The target is L-rhamnose 1-epimerase.

Target sequence: MQRMAFMIRLKPEKIPEYKDLHANAWPGILKQISACNIRNYTIFLRQPENLLVGVYEYHGDDHDADMARMGEDPETRKWWALTDPCQMPLESAGPGEWWSPLEEVFHHD

Starting antibody Fv, numbered sequentially along each chain: VH: EVQLVQSGAEVKKPGSSVKVSCKASGYISPPDFAHWVRQAPGQGLEWIGEINSLEGTTKYNQKFKDRATLTVDKSTSTAYMELSSLRSEDTAVYYCARIFTLGGFGNVHVWGQGTLVTVSS VL: DIQMTQSPSSVSASVGDRVTITCKASQSVGNYYAWYQQKPGKSPKLLIYKYYNLRSGVPSRFSDSGSGTDFTLTISSLQPEDFATYFCQQLYSLPLTFGGGTKVEIK

Structure prediction before any mutation:
């Protein structure tokens, strides 16, 4: 099992839309996340900085393959077409970096 | 698995233009960042610029700003690089690299096979 | 522009040798740098993306150390498929810039 964390900003004017989308997440999206061996997926929002922090556990054998398979799902693509325009990369994000990965520095069960 | 297929090799005369295409074989989620890099024979890599497919915004290496034009066609998942006013020192292999997100589950980096552009009299 | 100075320009080595390639940035880039492997006639292949560290599949003989201005790629026991040219790249500021490359050749 691997713990993953990623960070991005929300566009200020899109925060209500983003919250509403996730309050009404599509059942097919939830099913796909579970099918790709993701557990305990949580997204936190910090205002006034408008930072999102996504954290999850990956319980599969090949993270990259599972995430690539998730990206092939048509319903997941439609979902990302709604959520991605609400987001903006961190100022420190590298070229082509949307969500920025976080380094795990501590864990206790 | 996403693969990038670039247009074929071209032979051009000085002063002309070239337009190289970079088509994704699978779905690429916006935002999709298409980077263009070239490599002259026996030389290192040189970054030309990037285009963000979601917003259509471009960033260029200042060296190329007046001659390079980056565009995307979202309906075909194809990125384009046009370089005008060609000269012999523009002879190089031109690579596209696409970087796209998997909705907060990571980023994918893919390179095309490269396109040889030869500029000669 | 951030200059990336890579050394050595070439290394002659045998299978099983330890190879070290260094890259120096003209100013700090933190962890925003990458290493690429390029074989003749092929496109570059992302080998290590220091900031991301996301993908398995890079053989364990490849390692990277450093941050800020000085970075080192190490191949602990060279294999036949490792004979290639290696490039560093800074990803901190535009324009993105590459090191001059290190050609690792059979001795």
């Amino acid at each position: 099992m691997q713990r993953m964390a990623f960070m991005i900003r929300l566009k200020p004017e899109k925060i209500p839309e983003y919250k509403d989308l996730h309050a009404n997440a599509w059942p097919g999206i939830l099913k796909q996340i579970s099918a790709c061996n993701i557990r305990n997926y949580t997204i936190f929002l910090r205002q006034p900085e408008n930072l999102l922090v996504g954290v999850y556990e990956y319980h599969g054998d090949d993270h990259d393959a599972d995430m690539a398979r998730m990206g092939e799902d048509p319903e997941t693509r439609k979902w990302w077409a709604l959520t991605d325009p609400c987001q903006m990369p961190l100022e420190s994000a590298g070229p082509g970096e949307w969500w920025s990965p976080l380094e795990e520095v501590f864990h206790h069960d | 698995e996403v693969q990038l297929v670039q247009s074929g090799a071209e032979v051009k005369k000085p002063g002309s233009s070239v337009k190289v295409s970079c088509k994704a074989s699978g779905y690429i989620s916006p935002p999709d960042f298409a980077h263009w890099v070239r490599q002259a024979p026996g030389q290192g890599l040189e970054w030309i610029g990037e285009i963000n497919s979601l917003e259509g915004t471009t960033k260029y290496n200042q060296k190329f700003k007046d001659r390079a034009t980056l565009t995307v066609d979202k309906s075909t998942s194809t990125a384009y690089m046009e370089l005008s006013s060609l000269r012999s020192e523009d002879t190089a292999v031109y690579y596209c690299a696409r970087i796209f997100t998997l909705g907060g589950f990571g980023n994918v980096h893919v390179w095309g096979q490269g396109t040889l552009v030869t500029v000669s009299s | 522009d951030i200059q990336m100075t890579q050394s050595p320009s070439s290394v002659s080595a045998s299978v099983g040798d330890r190879v070290t390639i260094t890259c120096k940035a003209s100013q700090s880039v933190g962890n925003y740098y990458a290493w690429y492997q390029q074989k003749p006639g092929k496109s570059p292949k992302l080998l290590i993306y220091k900031y991301y560290n996301l993908r398995s599949g890079v053989p364990s003989r490849f390692s990277d150390s450093g941050s800020g201005t000085d970075f080192t790629l190490t191949i602990s026991s060279l294999q036949p498929e490792d004979f290639a040219t290696y490039f560093c790249q800074q990803l901190y500021s535009l324009p993105l810039t590459f090191g001059g490359g290190t050609k690792v050749e059979i001795k």

Every structure and binding outcome here comes from prediction, not measurement.

## Step 1

Does tyrosine in place of heavy-chain Gly104, with serine in place of light-chain Tyr32, compromise binding?

Result: Yes, predicted binding falls below the starting design's, which stays the reference. Gly104 grazes target Phe6, Tyr56 and Trp99, and Tyr32 rests on target Gly94. The variant cannot be placed reliably, so the cause is unclear.

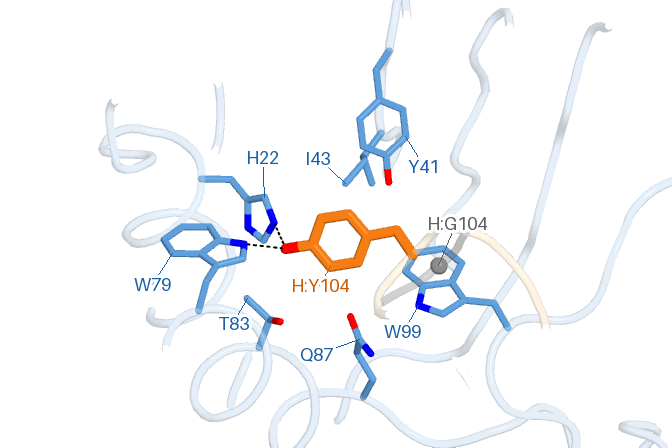
Tyrosine (orange) in place of heavy-chain Gly104 (gray), with target residues including Tyr41 and Trp99 (blue). Dashes in these pictures mark polar contacts in a single prediction; some don't hold up in repeat predictions, and the text doesn't count them.

## Step 2

With arginine in place of heavy-chain Leu54 and glutamine in place of heavy-chain Gly104, would binding suffer?

Result: Yes, it is predicted to suffer. Leu54 lies against target Pro85 and Trp98. The new contacts are uncertain, but polar side chains may suit these largely nonpolar surroundings poorly.

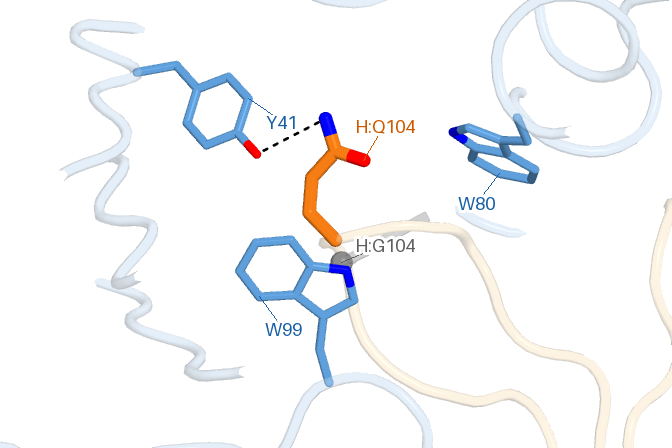
Glutamine in place of heavy-chain Gly104, with target Tyr41, Trp80 and Trp99.

## Step 3

What is leucine in place of heavy-chain Ile99, with methionine in place of heavy-chain Phe105, likely to do?

Result: Greatly diminish predicted binding. Ile99 meets target Gly96, while Phe105 nestles among target Ile38, Tyr41, Tyr56, Met67 and Met70. No dependable arrangement emerges, though losing the ring from that hydrophobic pocket may contribute.

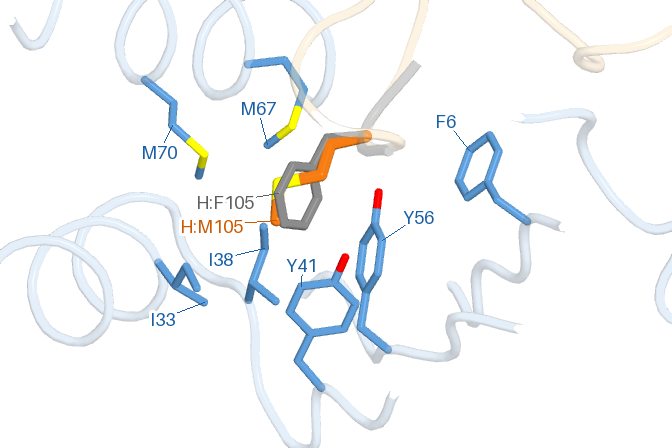
Methionine in place of heavy-chain Phe105, with target Ile38, Tyr41, Tyr56, Met67 and Met70.

## Step 4

True or false: phenylalanine in place of heavy-chain Leu102, with leucine in place of heavy-chain Phe105, leaves binding about equal?

Result: False; modelled binding is worse. Position 102 still touches target Met67 and Trp80. Leu105 trades target Ile38, Met67 and Met70 for Phe6 and Trp99, suggesting a less filled pocket. Heavy-chain Ser29 also loses its hydrogen bond to target Asp84.

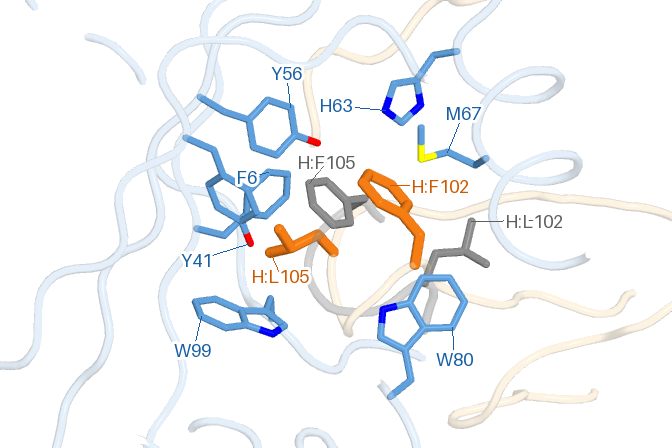
Phenylalanine and leucine in place of heavy-chain Leu102 and Phe105, with target Tyr41, Tyr56, Met67 and Trp80.

## Step 5

Would valine in place of heavy-chain Ile99, with tryptophan in place of heavy-chain Phe105, hurt the binder's grip?

Result: Yes, the computed grip weakens. Valine shortens the side chain beside target Gly96, and tryptophan enlarges the pocket's ring. Without a trustworthy structure, neither can be singled out.

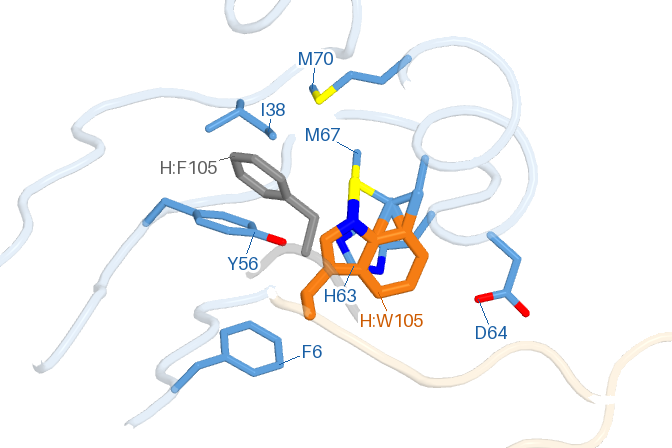
Tryptophan in place of heavy-chain Phe105, with target Ile38, Tyr56, Met67 and Met70.

## Step 6

Is the binder stronger, weaker or unchanged with glutamine in place of heavy-chain Tyr27 and tyrosine in place of heavy-chain Gly103?

Result: Far weaker, by prediction. Tyr27 leans on target Arg77, and Gly103 skims target Tyr41, Trp80, Asp84 and Trp99. A bulky ring may crowd the glycine's space, although the variant's geometry is unresolved.

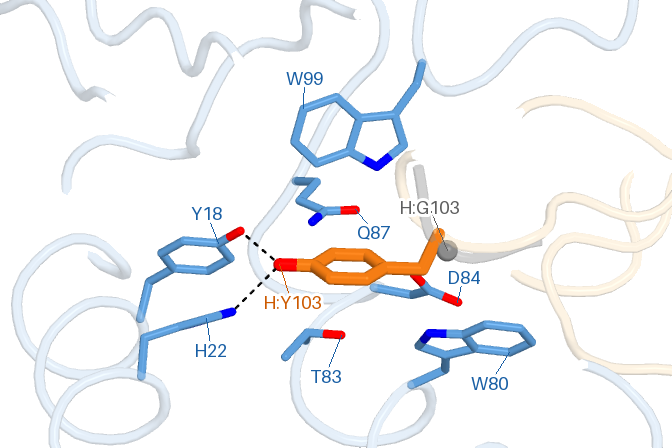
Tyrosine in place of heavy-chain Gly103, with target Trp80, Asp84 and Trp99.

## Step 7

Does tyrosine in place of heavy-chain Phe105, with lysine in place of light-chain Arg55, compromise binding?

Result: Yes, predicted binding is compromised. Arg55 forms a salt bridge with target Asp64. Lysine's shorter reach or a hydroxyl in the hydrophobic pocket could matter, but no reliable structure confirms either.

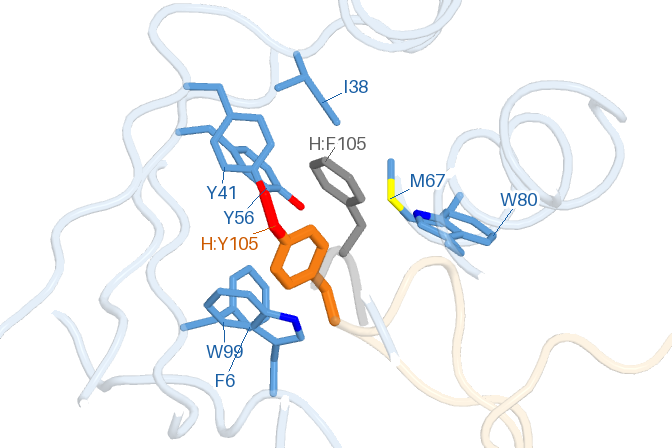
Tyrosine in place of heavy-chain Phe105, with target Ile38, Tyr41, Tyr56 and Met67.

## Step 8

With valine in place of heavy-chain Gly103 and isoleucine in place of light-chain Tyr51, would binding suffer?

Result: Yes, it is expected to. Tyr51 rests on target Pro101, and the new contacts are unknown. This second setback involving position 103 suggests that glycine's smallness or flexibility matters there.

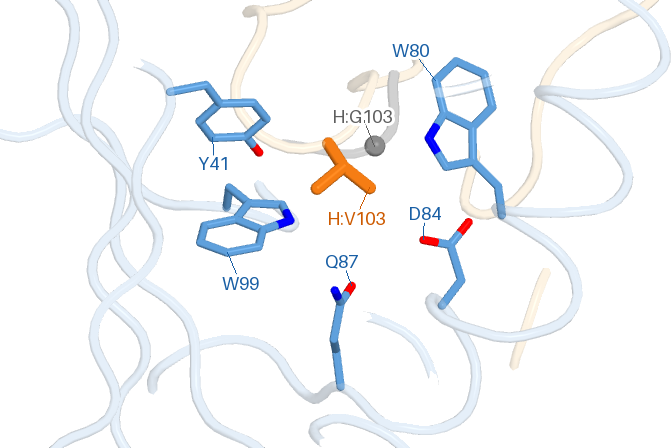
Valine in place of heavy-chain Gly103, with target Tyr41, Trp80, Asp84 and Trp99.

## Step 9

What is tryptophan in place of heavy-chain Pro31, with leucine in place of heavy-chain Ile99, likely to do?

Result: Sharply diminish predicted binding. Pro31 sits against target Asp84 and Trp98, where tryptophan may be too large. However, the variant's placement is uncertain, and Leu99 also accompanies the large drop in step 3.

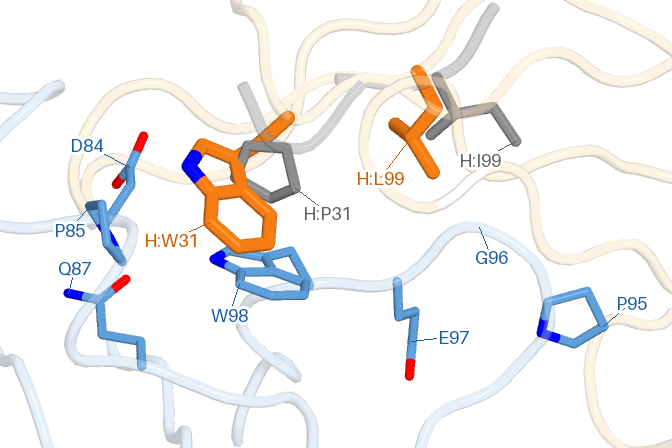
Tryptophan and leucine in place of heavy-chain Pro31 and Ile99, with target Asp84, Gly96 and Trp98.

## Step 10

True or false: phenylalanine in place of heavy-chain Gly106, with leucine in place of light-chain Tyr32, roughly matches the reference?

Result: False; modelled binding is worse. Gly106 only brushes target Phe6, while Tyr32 covers target Gly94. One site gains a ring and the other loses one, with no dependable structure to explain the outcome.

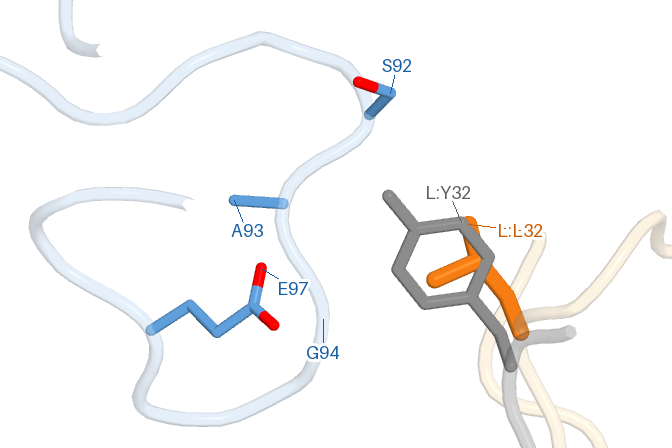
Leucine in place of light-chain Tyr32, with target Ala93, Gly94 and Glu97.

## Step 11

Would asparagine in place of heavy-chain Pro31, with leucine in place of heavy-chain Glu55, hurt the binder's grip?

Result: No, the predicted grip improves, and this becomes the reference. Asn31 keeps contact with target Trp98 and hydrogen-bonds to target Asp84, as heavy-chain Ser29 loses that bond. Glu55 hardly reaches target Lys11, whereas Leu55 settles on target Pro89 and Trp98. Heavy-chain Glu50 also gains a hydrogen bond to the backbone of target Gly96. Either edit may help by better matching its neighbours' chemistry.

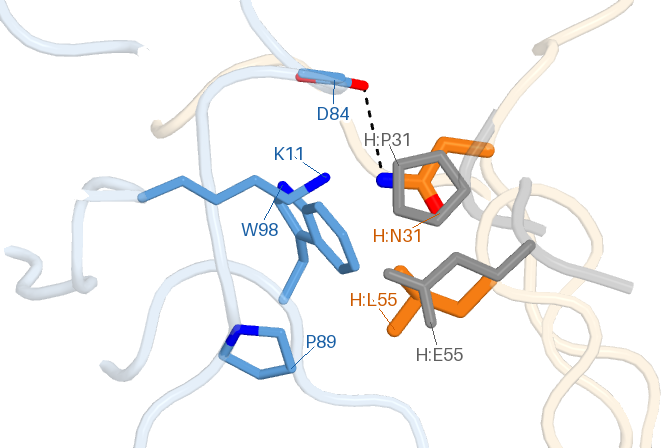
Asparagine and leucine in place of heavy-chain Pro31 and Glu55, with target Lys11, Asp84, Pro89 and Trp98.

## Step 12

Is the binder stronger, weaker or unchanged with valine in place of heavy-chain Thr101 and aspartate in place of light-chain Asn31?

Result: Far stronger, by prediction, and both edits carry forward. Valine keeps threonine's contact with target Trp98 but swaps a hydroxyl for a methyl, plausibly suiting the ring better. Light-chain Asn31 grazes target Glu103, while aspartate makes no lasting contact. Heavy-chain Pro30 gains target Arg77 and Trp80, but other contacts lapse, leaving the size of the gain unexplained.

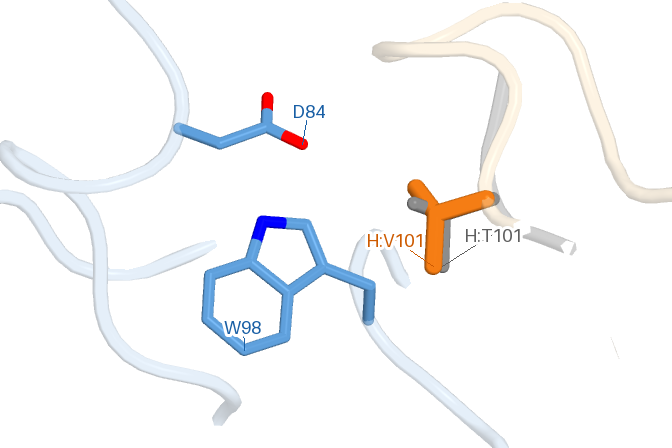
Valine in place of heavy-chain Thr101, with target Asp84 and Trp98.

## Step 13

Does methionine in place of heavy-chain Tyr27, with tryptophan in place of heavy-chain Phe105, compromise binding?

Result: Yes, computed binding drops, and the reference stands. Trp105 keeps the pocket contacts and adds target Trp80. Met27 makes a backbone hydrogen bond to target Arg77 but loses tyrosine's packing against target Glu72 and Arg77. That loss, or strain from the larger ring, may outweigh the additions.

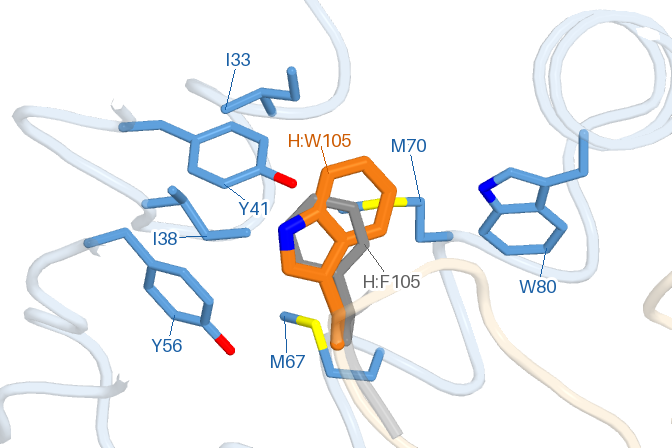
Tryptophan in place of heavy-chain Phe105, with target Tyr41, Tyr56, Met67 and Trp80.

## Step 14

With isoleucine in place of heavy-chain Gly104 and valine in place of light-chain Leu96, would binding suffer?

Result: No, predicted binding improves, giving a new reference. Where glycine makes only glancing contact, Ile104 fits against target Phe6, Tyr41, Gly54 and Trp99. Val96 retains target Pro95, which light-chain Leu94 now also touches. A branched hydrocarbon may suit this aromatic hollow better than tyrosine or glutamine, though none is tested alone.

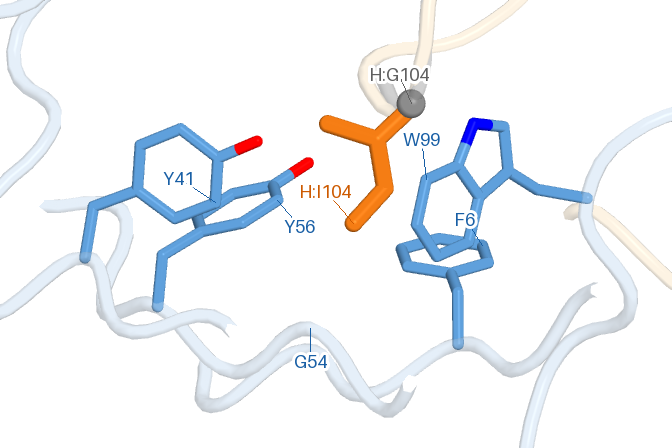
Isoleucine in place of heavy-chain Gly104, with target Phe6, Tyr41, Gly54 and Trp99.

## Step 15

What is alanine in place of both light-chain Tyr51 and Leu94 likely to do?

Result: Enhance predicted binding, so both edits join the reference. Position 51 largely withdraws from target Glu97 and Pro101, and position 94 from target Pro95. Meanwhile, light-chain Tyr32 gains packing and a hydrogen bond with target Glu97, and light-chain Tyr52 reaches target Phe6. Smaller side chains may let these neighbours settle better.

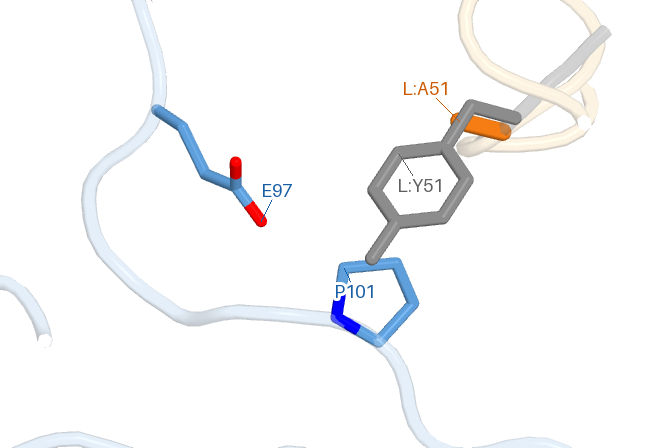
Alanine in place of light-chain Tyr51, with target Glu97 and Pro101.

## Step 16

True or false: valine in place of heavy-chain Leu102, with tryptophan in place of light-chain Tyr52, leaves binding about equal?

Result: False; modelled binding is worse, and neither edit is kept. Val102 still meets target Met67 and Trp80. Trp52 touches target Phe6, Trp99 and Pro101 but lacks tyrosine's hydrogen bond to the Trp99 backbone, a possible cause.

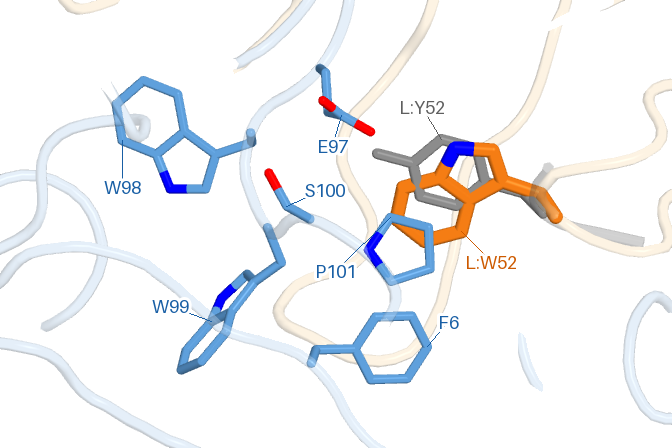
Tryptophan in place of light-chain Tyr52, with target Phe6, Trp99 and Pro101.

## What the target wants

The best design comes from step 15, with a confidently modelled interface and far better predicted binding than the start.

Final sequence: VH: EVQLVQSGAEVKKPGSSVKVSCKASGYISPNDFAHWVRQAPGQGLEWIGEINSLLGTTKYNQKFKDRATLTVDKSTSTAYMELSSLRSEDTAVYYCARIFVLGIFGNVHVWGQGTLVTVSS VL: DIQMTQSPSSVSASVGDRVTITCKASQSVGDYYAWYQQKPGKSPKLLIYKAYNLRSGVPSRFSDSGSGTDFTLTISSLQPEDFATYFCQQLYSAPVTFGGGTKVEIK

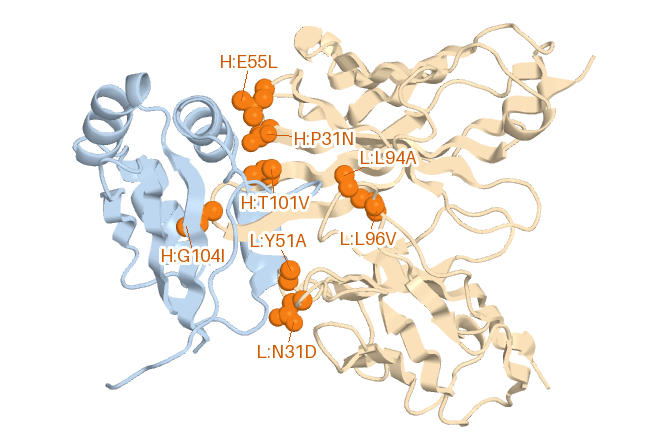
The final complex, with the target pale blue, the binder pale orange and side chains that differ from the start as orange spheres.

The predictions favor a hydrophobic heavy-chain CDR3 loop: Val101 on target Trp98, Leu102 on target Met67 and Trp80, Ile104 against target Phe6 and Trp99, and Phe105 in the pocket around target Tyr41 and Tyr56. Heavy-chain Phe33, Leu54 and Leu55 add nonpolar cover around target Trp98, and heavy-chain Tyr27 lies against target Arg77.

They also favor hydrogen-bonding side chains around that core: heavy-chain Asn31 to target Asp84, heavy-chain Glu50 to the target Gly96 backbone, light-chain Tyr32 to target Glu97, and light-chain Tyr52 to the target Trp99 backbone. Light-chain positions 51 and 94 can be small.

They disfavor replacing heavy-chain Phe105, Gly103 or Ile99, or the tyrosines at heavy-chain 27 and light-chain 32 and 52. Because every step pairs edits, each single-position preference remains an inference.